Side-chain swaps in a minibinder against a DksA/TraR zinc finger protein

The starting design was a helical minibinder of 75 residues that set its first two helices against a zinc finger DksA/TraR C4-type domain-containing protein from the Parcubacteria group. All structures and binding effects here came from computation, not from measurement.

Target sequence: MGEIKMTKEEIKKYKGVLEQEKARLEKEVAEHEKLVDFGVDIDGADEEADEAEEMGNQMAISHDLRKRLTEIEGAFDRMKNGTYGKCVRCGGEISKEVLEIVPESELCAKCKKAG

Starting binder: SEELIEKIAVYLALLARAAEYGDESRFKIYARELGGLLKEAEKEASESEKPIVRKYKKIYRKILWLFDDFAELEQ

Predicted complex (target, then binder):
Amino acid sequence: MGEIKMTKEEIKKYKGVLEQEKARLEKEVAEHEKLVDFGVDIDGADEEADEAEEMGNQMAISHDLRKRLTEIEGAFDRMKNGTYGKCVRCGGEISKEVLEIVPESELCAKCKKAG
Amino acid sequence: SEELIEKIAVYLALLARAAEYGDESRFKIYARELGGLLKEAEKEASESEKPIVRKYKKIYRKILWLFDDFAELEQ
């Protein structure tokens, strides 16, 4: 007999959360990419020493926004194929405490720490 | 504005995610971004927006408090 699976009501809850967050994230990606494009433009260059650090931070944000979108899509796929809530590395359950914070997570807390 | 409020929600999720992952570098980036966004929202919020800005400010401080308490306790 397999592991106790997440209920359909719980999956519906997390799907609704992820759909809302995806919509917000798509808007922010579109706006953030416009900001980064302007920031690469020399016209926006300033004399402050912190501009290189700020550009690095903005590029990291851009990367993370897109990475999270990809992870959300992966979570939807796992909901469709019945593996949502199972760690892709070890097959164990991802705790609800983790999913309340990072509903798109594909790893349990142990596997996240192991790398 | 509605746009600013929605943006704050995105960065709160990223901050919480960085805290959950133990990613201190990303946590600092998002904490700085959110500090600025919340400051701007507090200045610009309409009366109808003030409750959600207060809510997001509380969530932000709670996440910072949980993360920073370990650093402060080690002093």

Along binder helix 1, Glu6, Lys7, Ala9, Val10 and Tyr11 covered the area around target Arg24 and Glu28. Further on, binder Arg17 formed salt bridges with target Glu71 and Glu104, and the end of the helix reached target Ile101, Val102 and Lys112. Binder helix 2 lay against the target helix bearing Asn57, Ile61 and Asp64. Each variant was made from the best design so far, and all swaps were in the binder.

1. In p.Tyr21His/p.Ile29Met, the old helix 1 tyrosine had rested on target Lys112, and the helix 2 isoleucine on target Asn57 and Ile61. Relative to the start, the pair made the predicted interaction much weaker. Met29 kept both partners, but His21 only grazed the target, and binder Tyr11 and Arg17 lost their polar links to target Glu28 and Glu104. The smaller ring may have supported helix 1 less well in this setting.

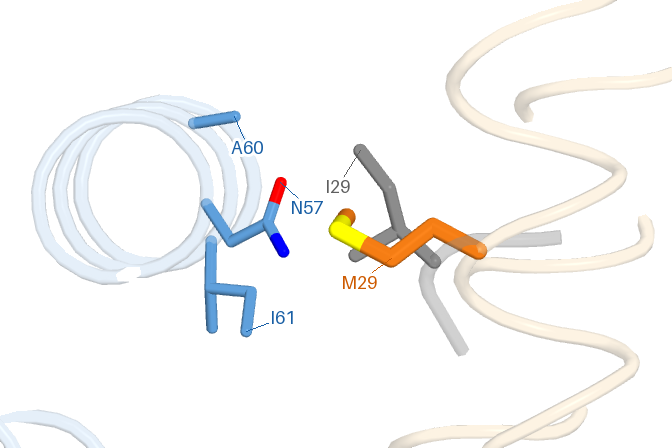
The p.Ile29Met swap beside target Asn57, Ala60 and Ile61, with the old side chain gray, the new one orange and target residues blue. Only one of the repeated predictions is pictured each time, with dashes for its possible hydrogen bonds; only those that persist from model to model count as bonds in the text.

2. The swaps p.Glu6Asp/p.Tyr21His changed helix 1 residues that had leaned on target Arg24 and Lys112, respectively. With them in place, the target was predicted to be engaged far worse than by the start. Asp6 gained a salt bridge to target Arg24, but His21 again made little contact, and helix 2 lost its links to target Glu54 and Gln58. The new charge pair apparently could not cover those losses.

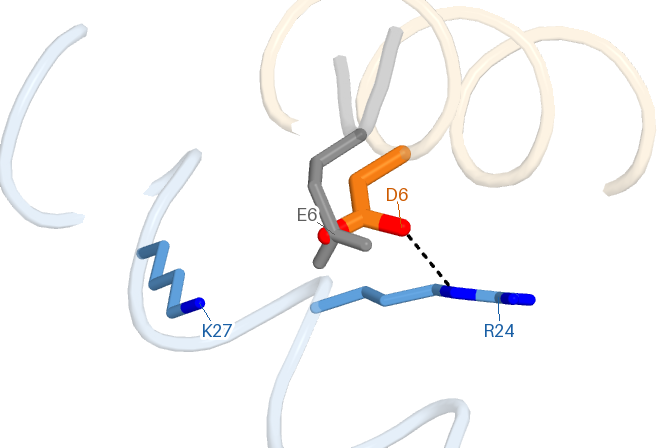
The p.Glu6Asp swap with target Arg24 and Lys27.

3. Next came p.Ala13Gly/p.Leu66Phe. Ala13 in helix 1 had brushed target Glu21 and Arg68, while Leu66 in helix 3 had no lasting contact. This was expected to be a much poorer binder than the start. Neither new residue added a contact, and binder Ala9, Val10 and Tyr11 lost interactions with target Arg24 or Glu28. A flexible glycine or a bulky phenylalanine could have shifted helix 1.

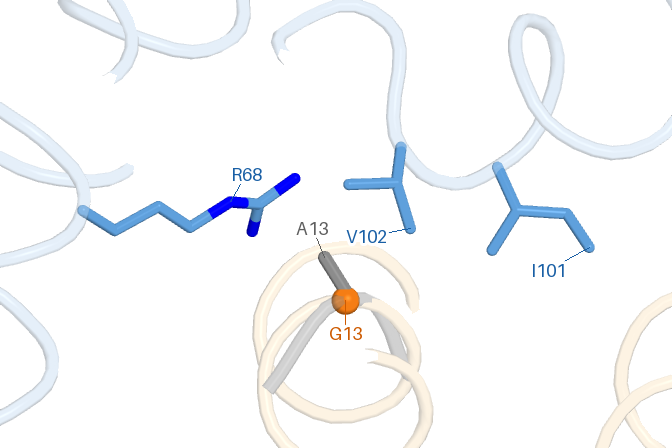
The p.Ala13Gly swap near target Arg68, Ile101 and Val102, with the old binder laid onto the new pose.

4. In p.Tyr11Phe/p.Arg32Met, the tyrosine had hydrogen-bonded to target Glu28, and the helix 2 arginine had paired with target Glu54. The swaps made the modelled interaction weaker than that of the start. Phe11 still lay against target Glu28 and Ile61 but lacked the bonding hydroxyl, and Met32 merely skimmed target Asn57. Leaving acidic groups without their polar partners probably explained the decline.

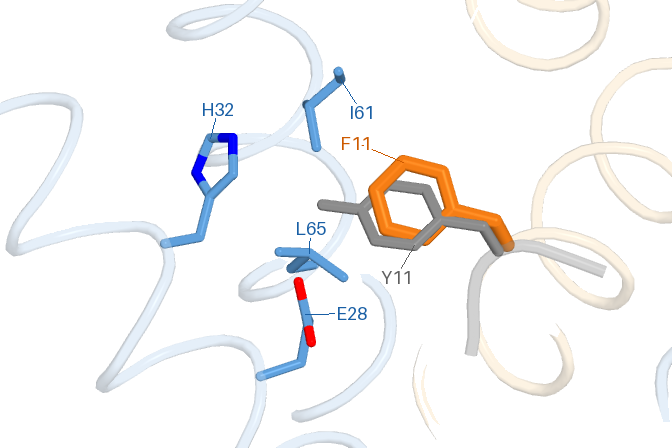
The p.Tyr11Phe swap among target Glu28, His32, Ile61 and Leu65.

5. The variant p.Ala16Gln/p.Arg26Tyr replaced a helix 1 alanine just within reach of target Ile101 and a helix 2 arginine that touched target Ala60 and formed a salt bridge with Asp64. Predicted engagement was far worse than for the start. The binder could not be placed reliably, so there were no new contacts to read. The lost charge pair and crowding at position 16 were both plausible causes.

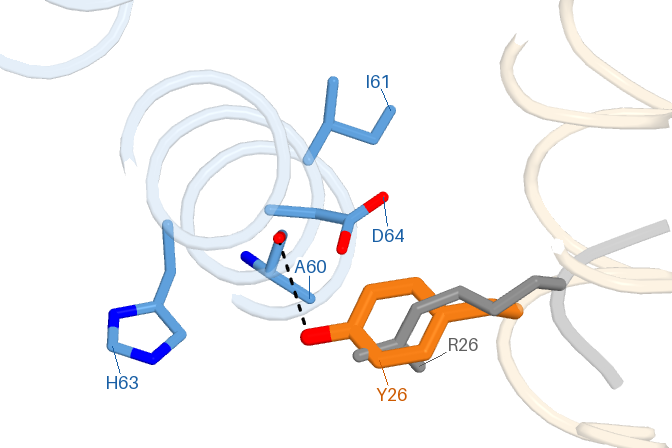
The p.Arg26Tyr swap with target Ala60, Ile61, His63 and Asp64.

6. Before p.Glu20Asp/p.Ile59Arg, the helix 1 glutamate had lain on target Ile101 and Val102, and the helix 3 isoleucine had no regular partner. The prediction was for a poorer binder than the start. Asp20 bonded to target Ser105 and Lys112 but left Ile101, and Arg59 hardly reached the target. Binder Tyr11 and Arg17 lost their bonds to target Glu28 and Glu104, which may have outweighed the local gains.

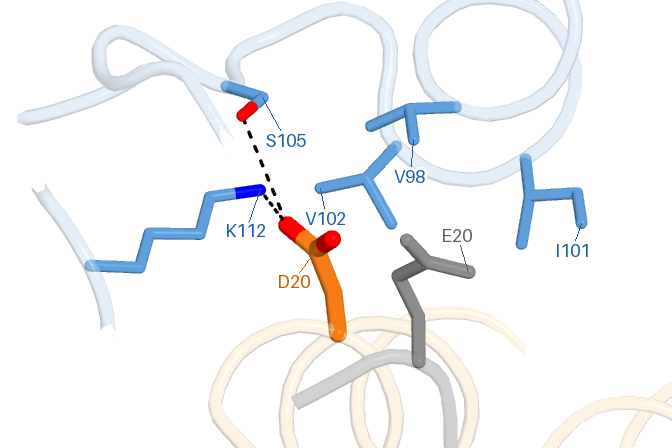
The p.Glu20Asp swap with target Val98, Ile101, Val102, Ser105 and Lys112.

7. The pair p.Glu20Trp/p.Glu33Leu changed that same glutamate and one in helix 2, which had touched target Ile61, hydrogen-bonded to Gln58 and sat near the like-charged Glu54. Relative to the start, it made the predicted interaction stronger, and this became the best design so far. Trp20 spread over target Val98, Val102, Ala109 and Lys112, with a backbone hydrogen bond to the lysine. Leu33 made little contact, and binder Arg32 lost its salt bridge. Covering a largely nonpolar patch probably helped, though relief of charge repulsion at position 33 may have contributed too.

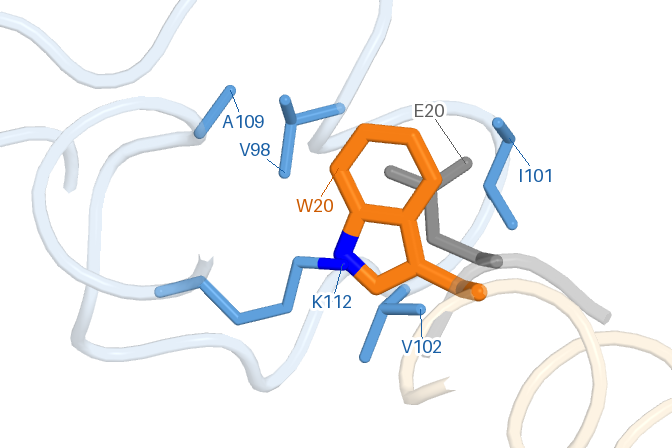
The p.Glu20Trp swap with target Val98, Ile101, Val102, Ala109 and Lys112.

8. The swaps p.Tyr21His/p.Ile29Met were then made on the design carrying Trp20 and Leu33. The tyrosine had still rested on target Lys112, and the isoleucine on target Asn57 and Ile61. With the pair in place, the target was modelled as better engaged than by the best design so far, and both swaps were carried forward. Met29 kept the same partners, while His21 now both lay against target Lys112 and hydrogen-bonded to it. The neighbouring tryptophan may have positioned that lysine, which would explain the reversal from variant 1.

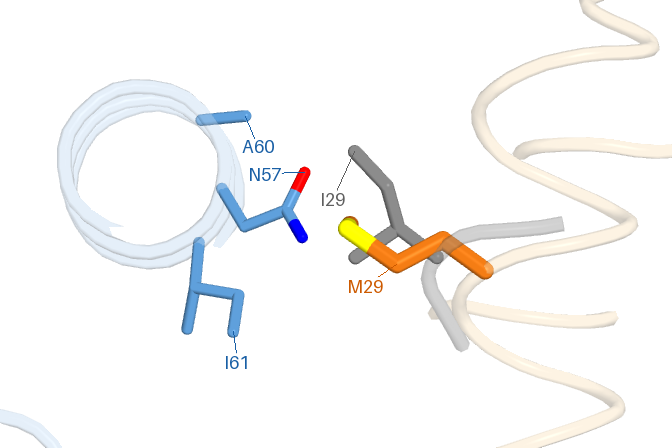
The p.Ile29Met swap with target Asn57, Ala60 and Ile61.

9. In p.Arg17Tyr/p.Tyr30Leu, the arginine had run along target Arg68 and paired with Glu71 and Glu104. The helix 2 tyrosine had covered target Ile61 and hydrogen-bonded to Asp64. This was expected to bind far more poorly than the best design so far. No dependable binding arrangement emerged, perhaps because both swaps removed partners of target carboxylates.

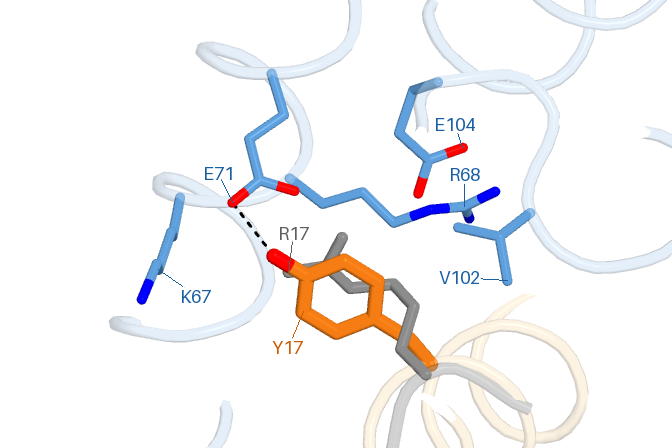
The p.Arg17Tyr swap with target Lys67, Arg68, Glu71, Val102 and Glu104.

10. The variant p.Ala13Gly/p.Ile59Arg replaced an alanine that grazed target Arg68 and an isoleucine without persistent contact. It left the computed interaction about as strong as in the best design so far, and was not kept. Gly13 stayed marginal, Arg59 hydrogen-bonded to the backbone of target Glu100, and binder Arg17 traded target Glu104 for Asp64. Gains and losses may have cancelled, and glycine at 13 was evidently tolerable in this combination.

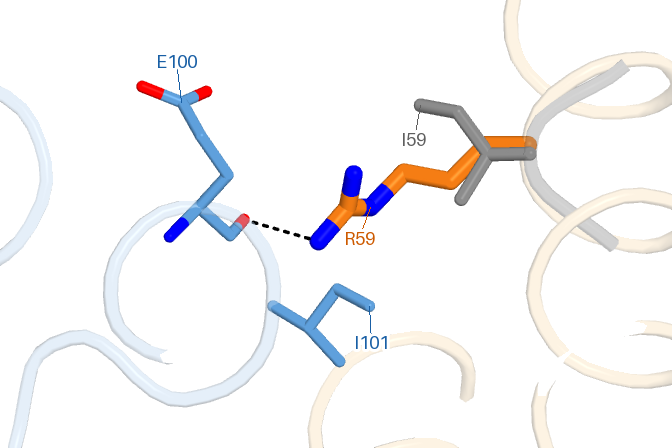
The p.Ile59Arg swap beside target Glu100 and Ile101.

11. Before p.Trp20Met/p.Met29Thr, the tryptophan had covered target Val98, Val102, Ala109 and Lys112, and the methionine target Asn57 and Ile61. With these swaps, predicted engagement was far worse than for the best design so far. Met20 reached much of the patch but not Ala109, Thr29 scarcely met target Ile61, and binder His21 no longer rested on target Lys112. The likely costs were a broad ring lost at one site and reach lost at the other.

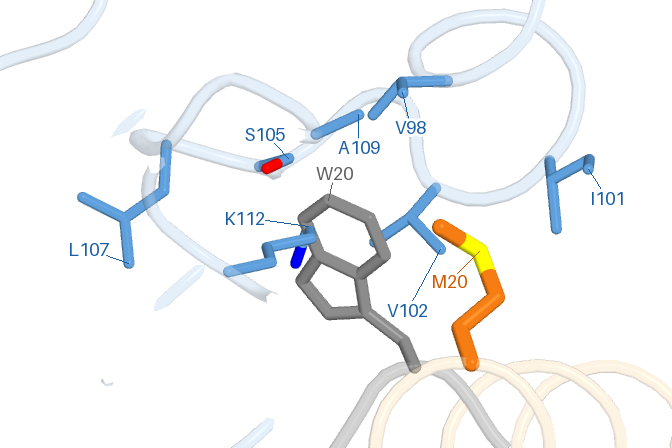
The p.Trp20Met swap with target Val98, Ile101, Val102, Ala109 and Lys112 among the residues drawn.

12. In p.Ala13Asp/p.Leu66Trp, the alanine had lightly touched target Arg68, and the leucine by now rested on target Ile101. The prediction was for a much poorer binder than the best design so far. Asp13 formed a salt bridge with target Arg68 but also came close to the negative Glu21, while Trp66 found no additional partner. Repulsion, aspartate's low helix preference or the bulk at 66 could each have been responsible.

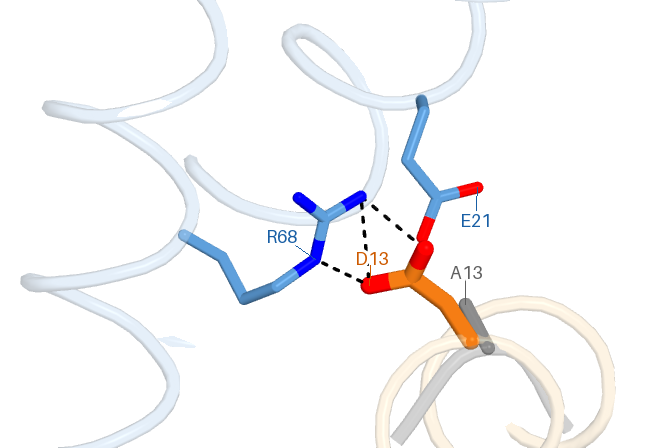
The p.Ala13Asp swap with target Glu21 and Arg68.

13. The swaps p.Ala16Met/p.Arg17Leu changed neighbours in helix 1. The alanine had skimmed target Ile101 and Val102, and the arginine had paired with target Glu71 and Glu104. Relative to the best design so far, the predicted interaction became much weaker. The model gave no trustworthy placement. Leucine could not supply the salt bridges, and methionine may not have fitted where alanine had.

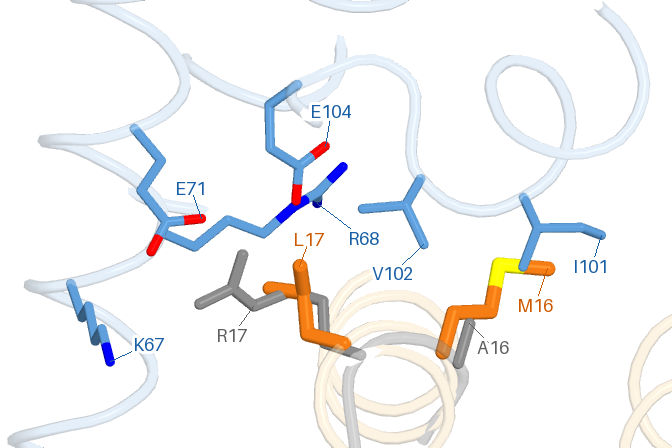
The p.Ala16Met/p.Arg17Leu variant laid onto the earlier design's pose, with target Lys67, Arg68, Glu71, Ile101, Val102 and Glu104.

14. In p.Leu14Phe/p.Arg26Val, the helix 1 leucine had sat against target Asp64 and Leu65, and the arginine had paired with that same aspartate. With both in place, the target was computed to be engaged far worse than by the best design so far. The binder's position was too uncertain to assign contacts. Crowding by phenylalanine, the missing positive charge and valine's poor fit to a helix were all possible reasons.

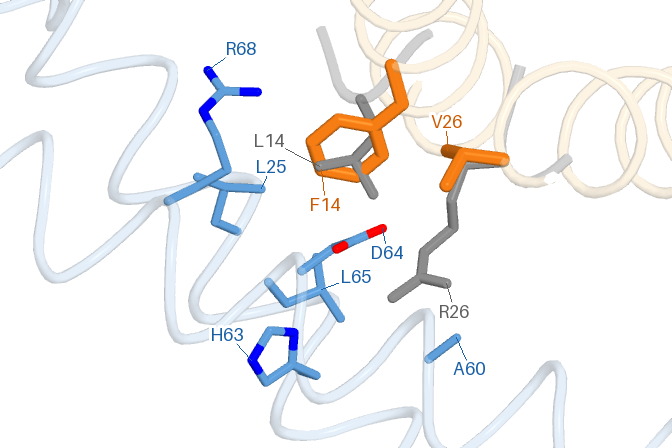
The p.Leu14Phe/p.Arg26Val swaps with target Leu25, Ala60, His63, Asp64, Leu65 and Arg68.

15. The variant p.Met29Trp/p.Tyr56Glu replaced the methionine lying on target Asn57 and Ile61 and a helix 3 tyrosine that just reached target Arg24. It was expected to be a far poorer binder than the best design so far. Trp29 kept the same partners, Glu56 had none, and binder Arg17 left target Glu104 and moved against Lys67. These contacts did not clearly explain so large a drop.

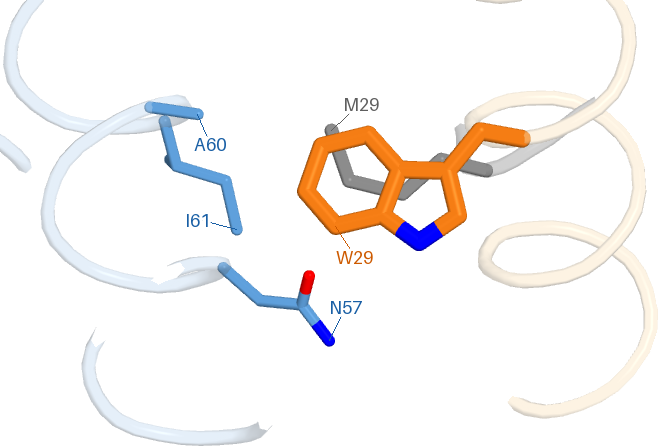
The p.Met29Trp swap with target Asn57, Ala60 and Ile61.

16. Before p.Ala9Leu/p.Arg26Gly, the helix 1 alanine had touched target Arg24, and the arginine target Ala60 and Asp64. The pair made the modelled interaction weaker than in the best design so far. Leu9 still met target Arg24, but Gly26 offered no contact, and binder Asp23 now sat near target Asp64. Exchanging an attraction for a repulsion there was the likeliest cost.

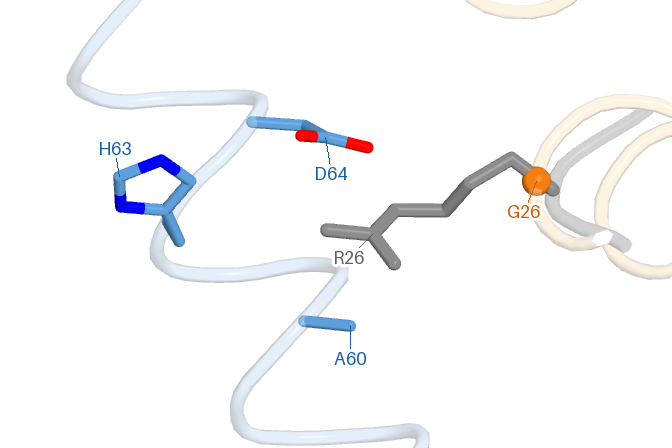
The p.Arg26Gly swap with target Ala60, His63 and Asp64.

17. In p.Glu6Met/p.Met29Arg, the glutamate had by this stage formed a salt bridge with target Arg24, and the methionine had lain on target Asn57 and Ile61. Predicted engagement was worse than for the best design so far. Met6 touched target Arg24 without the charge pairing. Arg29 bonded to target Asn57 and Asp64, but binder Leu14 and Arg26 lost contact with target Asp64 and Ala60, respectively. The new arginine may have competed for an aspartate that already had partners.

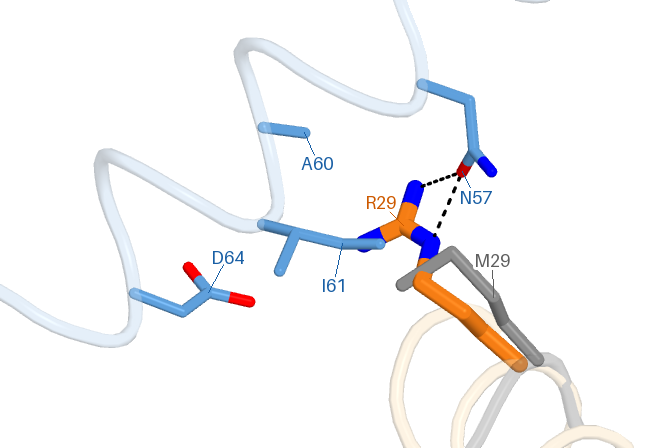
The p.Met29Arg swap with target Asn57, Ala60, Ile61 and Asp64.

The best design overall was variant 8, carrying p.Glu20Trp/p.Tyr21His/p.Ile29Met/p.Glu33Leu. It was predicted to bind better than the start, and its interface was modelled with confidence.

Final binder: SEELIEKIAVYLALLARAAWHGDESRFKMYARLLGGLLKEAEKEASESEKPIVRKYKKIYRKILWLFDDFAELEQ

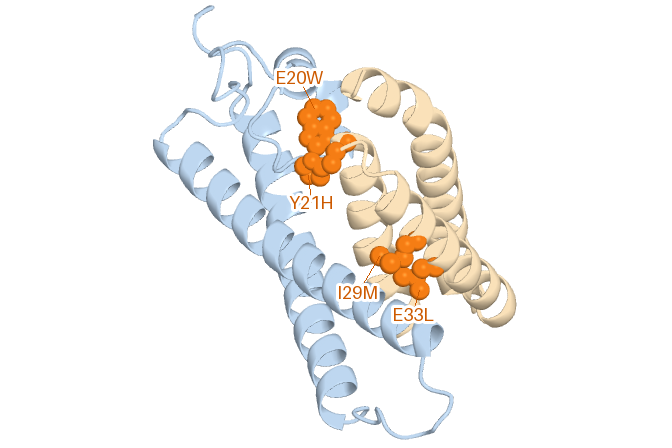
The whole final complex, with the target pale blue, the binder pale orange and side chains that differ from the start as orange spheres.

For this target, the predictions favored a large aromatic at binder position 20, covering target Val98, Val102, Ala109 and Lys112, introduced together with a neutral leucine at 33. Only with those present did they favor a hydrogen-bonding histidine at 21 along with a flexible methionine at 29, against target Asn57 and Ile61. Because swaps always came in pairs, each residue's share remained an inference.

The predictions also favored keeping partners for the target's charges: binder Arg17 for target Glu71 and Glu104, binder Arg26 and Tyr30 for target Asp64, binder Tyr11 for target Glu28, and binder Glu6 for target Arg24. Between these, the best design kept small or medium nonpolar side chains at binder positions 9, 10, 13, 14 and 16. Every variant that removed Arg17 or Arg26, or added bulk at 14, 16 or 66, was predicted to bind worse, and a new salt bridge was a poor trade when it displaced existing contacts or brought like charges together.